Scientist: Which surface of the target, a phage tail protein, does this 72-residue minibinder cover?

The target: MDIDQIIKTAVEPIVPVCVIDVYGGDATDFCVYTYTETPEDFGDDEPRAIRYTVRLHWCFPWKPGVTASPEVKAKKKQLKHALHAAGLTYPTVSSAGDDQWAELVFEAEYIDGDV

The starting binder: GLRFPARSRRPISLEEFVEALRAEGVTAARLRPLPDGRVFIKALESQDRDRLVERLLRALSAVAPEATLRQQ

Colleague: It covers an exposed strand edge, the neighbouring sheet face and nearby loops. All structures and outcomes here are computed predictions, not measurements.

Scientist: The first round is T27A, at a binder loop threonine resting against target Asp21 and Thr34. Which way does affinity move?

Colleague: Downward, in the prediction. No reliable bound arrangement emerges, perhaps because alanine is too small to preserve those contacts. The starting design remains the incumbent, our best so far.

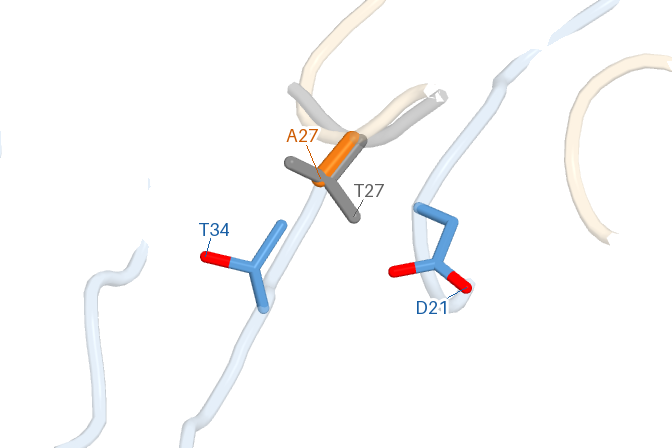
T27A near target Asp21 and Thr34, with the old side chain gray, the new one orange and target residues blue. Dashes in these pictures mark polar contacts in a single prediction; the description keeps to bonds found in a majority of the models.

Scientist: K42L replaces a lysine on the binder's third strand that forms a salt bridge with target Asp98 and lies against Trp101. What is the expected outcome?

Colleague: Likely impaired binding, with the binder's placement uncertain. Leucine cannot pair with Asp98's charge, a plausible cause. Lys42 stays.

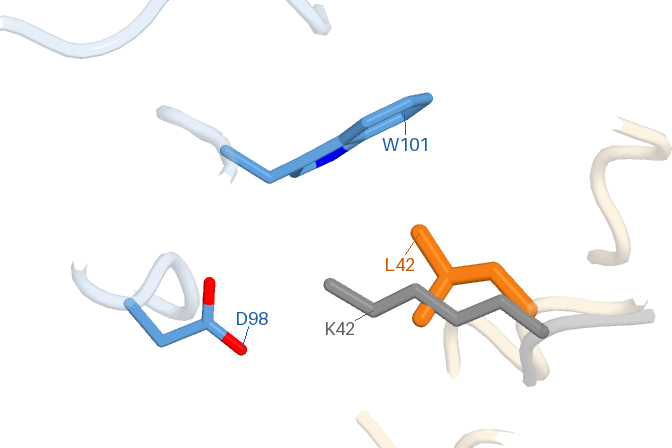
K42L beside target Asp98 and Trp101.

Scientist: R32M and L44W come together. The binder's second-strand Arg32 grazes target Gln100, while its loop Leu44 nestles against target Val32, His57, Cys59 and Trp101. Is affinity enhanced?

Colleague: No, it is predicted to diminish, and the docking is uncertain. Tryptophan may crowd that patch, but either mutation could be responsible. Neither is kept.

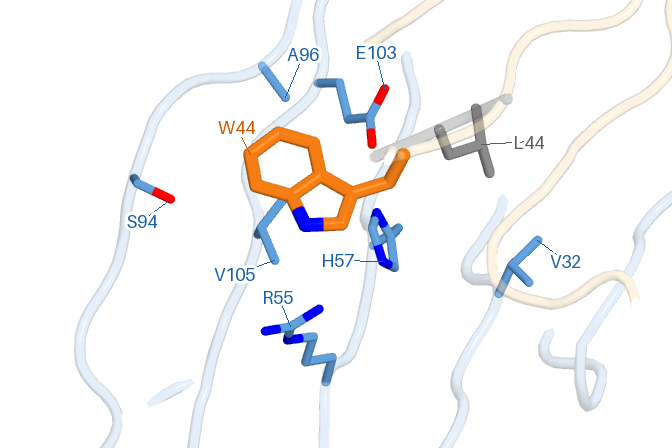
L44W among target Val32, Arg55, His57, Ser94, Ala96, Glu103 and Val105.

Scientist: Phe40, on the binder's third strand, has no lasting contact with the target. Does F40L do anything to binding?

Colleague: Yes, it greatly strengthens predicted binding, and this variant becomes the incumbent. Leu40 makes no consistent contact either, so the contacts don't explain the gain.

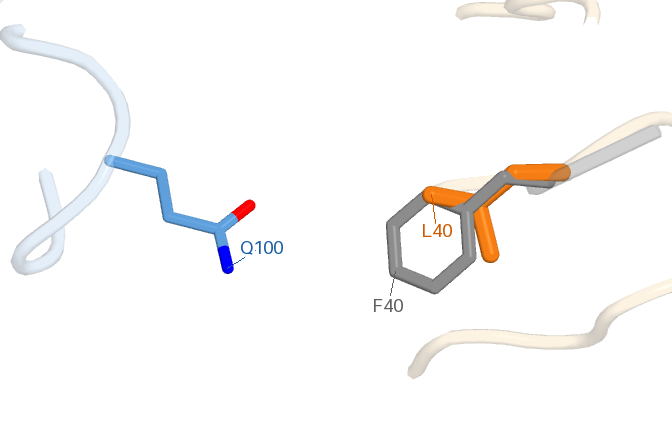
F40L with target Gln100.

Scientist: Next come V18I and L31A. The binder's first-helix Val18 touches target Val22; its second-strand Leu31 shares a backbone hydrogen bond with target Tyr23 and covers Gly24. Better or worse?

Colleague: Modelled binding is worse, so both are dropped. Ile18 touches Val22 and Gly24, and binder Val26 gains contact with Val22. Ala31 keeps the backbone bond but leaves Gly24. Lost packing there might matter, though neither mutation is isolated.

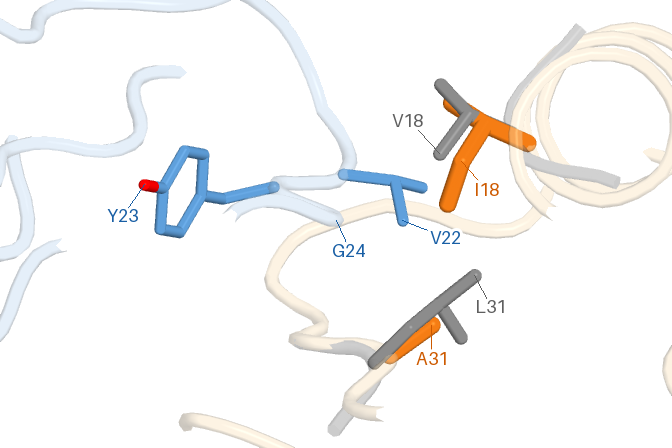
L31A and V18I beside target Val22, Tyr23 and Gly24.

Scientist: L31F changes that same leucine alongside target Tyr23 and Gly24. Does it disrupt or promote association?

Colleague: Association is predicted to be severely disrupted, with no dependable placement. The aromatic ring may be too bulky beside the target's strand edge. The incumbent stands.

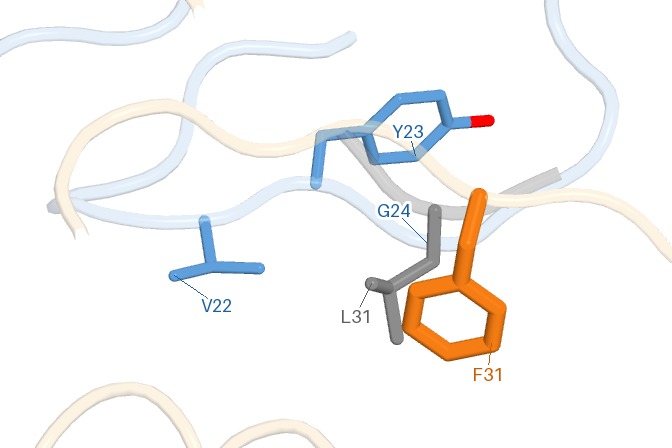
L31F beside target Val22, Tyr23 and Gly24.

Scientist: In the incumbent, binder Leu44 contacts target Val32, His57 and Cys59. Where does affinity go with L44F?

Colleague: Sharply downward, as computed. Phe44 keeps those partners and adds target Glu103, so extra contact is no guarantee of improvement. A rigid ring may fit this patch less well than leucine, consistent with the tryptophan round. Leu44 stays.

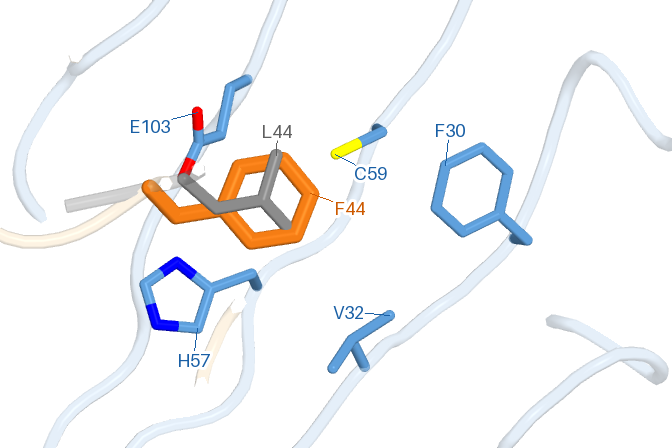
L44F among target Phe30, Val32, His57, Cys59 and Glu103.

Scientist: The binder's second-strand Arg30 lies against target Tyr23, Phe30 and Trp101 and hydrogen-bonds to Ala27's backbone. What is expected of R30M?

Colleague: Likely improved binding, and it joins F40L in the incumbent. Met30 retains Phe30 and Trp101, whose rings probably suit a flexible, uncharged side chain. Nearby, binder Leu31 trades its Gly24 contact for a backbone bond with target Gly25, and binder Arg32 now touches target Asp26 and bonds to its backbone.

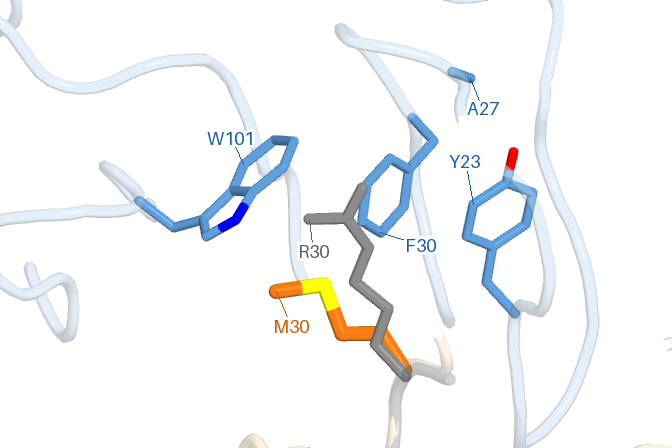
R30M among target Tyr23, Ala27, Phe30 and Trp101.

Scientist: A28Y and A29M sit where the binder's loop enters its second strand. Both alanines make backbone bonds with target Asp21, and Ala29 also with Tyr23. Does this pair enhance affinity?

Colleague: No, predicted affinity is greatly diminished, so the alanines stay. The backbone bonds survive, Tyr28 reaches target Thr34, Arg55 and His57, and Met29 meets Val22. However, binder Glu45 loses its packing against Arg55 and its hydrogen bond to His57. Tyrosine may be displacing it, though methionine could contribute.

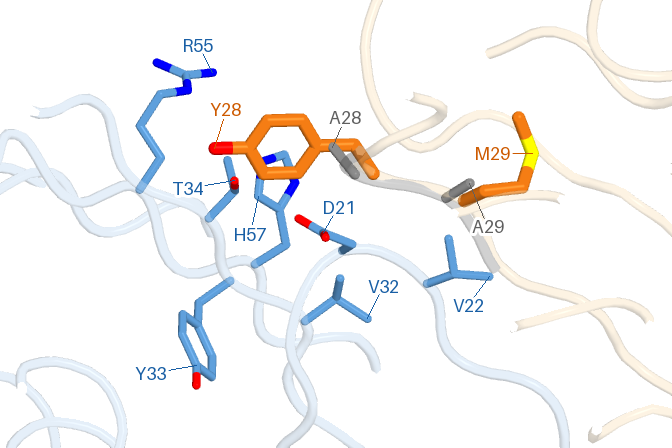
A28Y and A29M among target Asp21, Val22, Val32, Tyr33, Thr34, Arg55 and His57.

Scientist: Leu21, in the binder's first helix, leans on target Val22. Does L21I affect binding?

Colleague: Yes, it weakens modelled binding and is dropped. Ile21 still meets Val22, and binder Leu14 gains contact with target Gly24, so the contacts give no clear reason. Isoleucine branches near the backbone, which may suit the helix less.

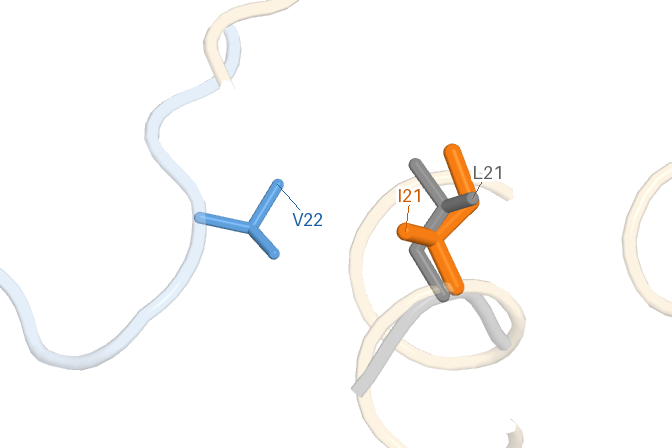
L21I beside target Val22.

Scientist: Now L31V with R32P. Binder Leu31 makes backbone bonds with target Tyr23 and Gly25. Binder Arg32 bonds to the backbone of target Asp26 and Ala27 and touches Asp26 and Trp101. Would this variant bind better or worse?

Colleague: Far worse, by prediction, and the incumbent holds. The strand pairing shifts: binder Ala29 and Val31 lose their backbone bonds and meet Trp101, while binder Met30 leaves target Phe30. Pro32 only brushes Gly25. Proline, with a constrained backbone and no amide hydrogen, plausibly distorts the strand, although this round doesn't isolate it.

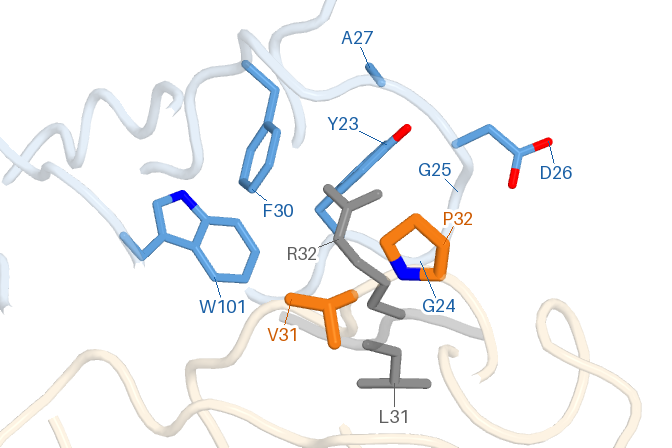
R32P and L31V with target Tyr23, Gly24, Gly25, Asp26, Ala27, Phe30 and Trp101.

Scientist: This round pairs R3Q with L31V. The binder's first-strand Arg3 has a salt bridge to target Asp98 and a hydrogen bond to Gln100; its Leu31 pairs with target Tyr23 and Gly25. Is association disrupted or promoted?

Colleague: It is predicted to be promoted, and both mutations enter the incumbent. Gln3 merely skims Gln100, while Val31 keeps the backbone bonds. Binder Lys42 gains contact with target Trp101, and binder Leu44 with Glu103, though binder Glu45 loses packing against Arg55. Valine's preference for strands may help, but the credit can't be divided. The result does point to proline as the previous round's problem.

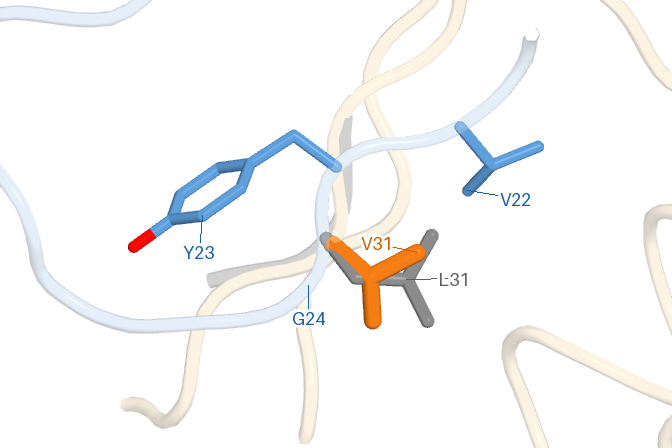
L31V beside target Val22, Tyr23 and Gly24.

Scientist: The binder's loop Ala28 bonds to target Asp21's backbone and touches His57. In which direction does A28G move affinity?

Colleague: Downward, as modelled, so Ala28 remains. Gly28 keeps the bond but loses His57, and the Trp101 and Glu103 contacts just gained disappear, despite new ones at target Gly25 and Thr34. Alanine's methyl probably fills a small space and steadies the loop.

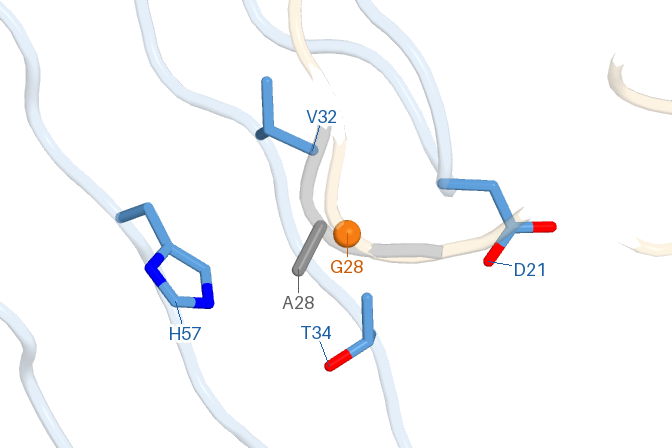
A28G among target Asp21, Val32, Thr34 and His57.

Scientist: L21H and R22E alter the binder's first helix. Leu21 touches target Val22, and Arg22 lies along target Ile20 and Val22, hydrogen-bonding to their backbones. What is the expected result?

Colleague: Likely much impaired binding, with no trustworthy docking, so neither is kept. Histidine may be too polar for Val22, and glutamate cannot donate arginine's hydrogen bonds. Either could account for it.

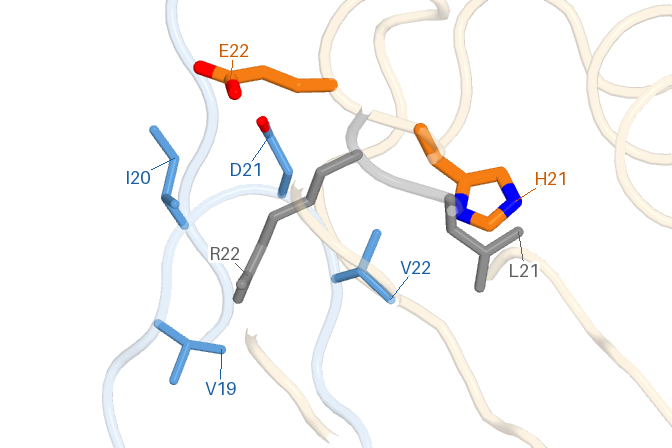
R22E and L21H, laid onto the earlier design's pose, with target Val19, Ile20, Asp21 and Val22.

Scientist: L21I returns on the present incumbent, where binder Leu21 still meets target Val22. Is affinity enhanced in this setting?

Colleague: No, computed affinity is diminished again, and leucine stays. Ile21 keeps its contact and binder Glu45 regains packing against target Arg55, but binder Val26 leaves Val22 and binder Lys42 leaves Trp101. The altered branching may subtly change how the binder sits.

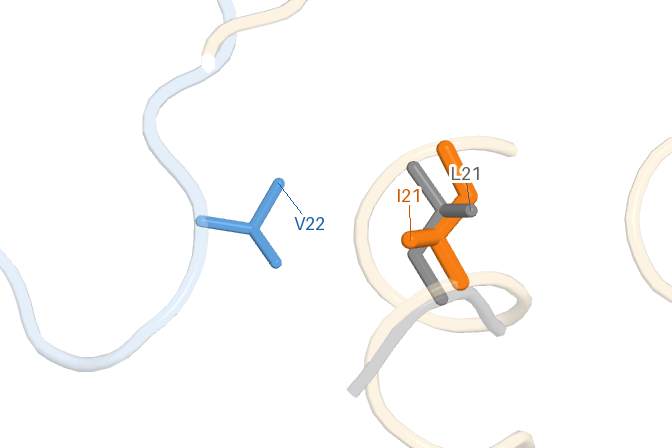
L21I with target Val22.

Scientist: Binder Arg32 holds the backbone of target Asp26 and Ala27 and rests against Asp26 and Trp101. Does R32V change binding?

Colleague: Yes, it weakens predicted binding and is dropped. The valine only grazes target Gly25 and Trp101, and binder Ala28, Lys42 and Leu44 each lose packing. A short nonpolar side chain presumably cannot replace arginine's reach and hydrogen bonds.

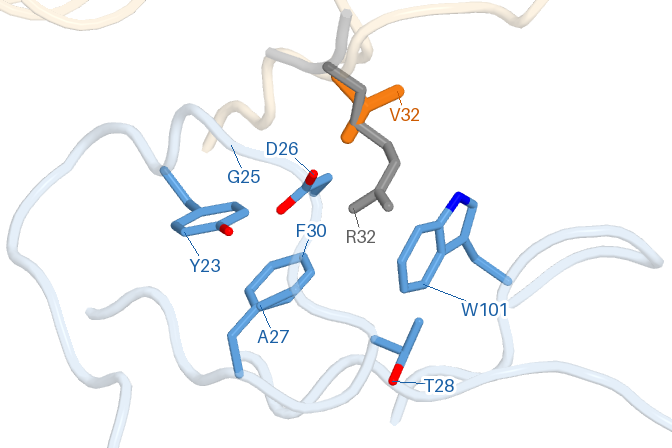
R32V among target Tyr23, Gly25, Asp26, Ala27, Thr28, Phe30 and Trp101.

Scientist: Which design is best overall?

Colleague: The one carrying R3Q, R30M, L31V and F40L. It is predicted to bind far better than the start, with a confidently modelled interface.

Its sequence: GLQFPARSRRPISLEEFVEALRAEGVTAAMVRPLPDGRVLIKALESQDRDRLVERLLRALSAVAPEATLRQQ

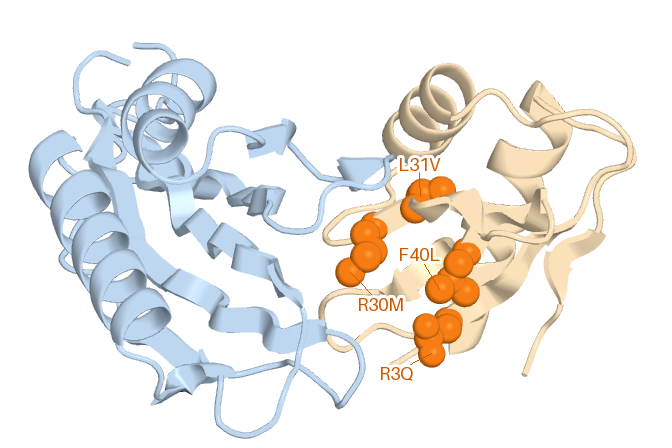
The final complex, with the target pale blue, the binder pale orange and side chains that differ from the start as orange spheres.

Scientist: So what does this target want from a binder?

Colleague: The predictions favor backbone pairing between binder residues 28 to 31 and target Asp21, Tyr23 and Gly25. Along the binder, they favor alanine at 28, methionine at 30 against target Phe30 and Trp101, valine or leucine at 31, and arginine at 32 reaching the target's loop backbone.

Binder Val18, Leu21 and Arg22 surround target Val22, and binder Thr27 meets Asp21. Leucine at 44 suits the patch of target Val32, His57 and Cys59, while binder Lys42 and Glu45 pair with target Asp98 and Arg55. Leucine is strongly preferred to phenylalanine at binder position 40, even without steady contact.

In the binder, the predictions argue against aromatic rings at 31 or 44, isoleucine at 21, trimming 27, 28 or 32, and removing the charge at 42. Proline at 32, tyrosine at 28, histidine at 21 and glutamate at 22 also look worth avoiding, though each appears only alongside another mutation.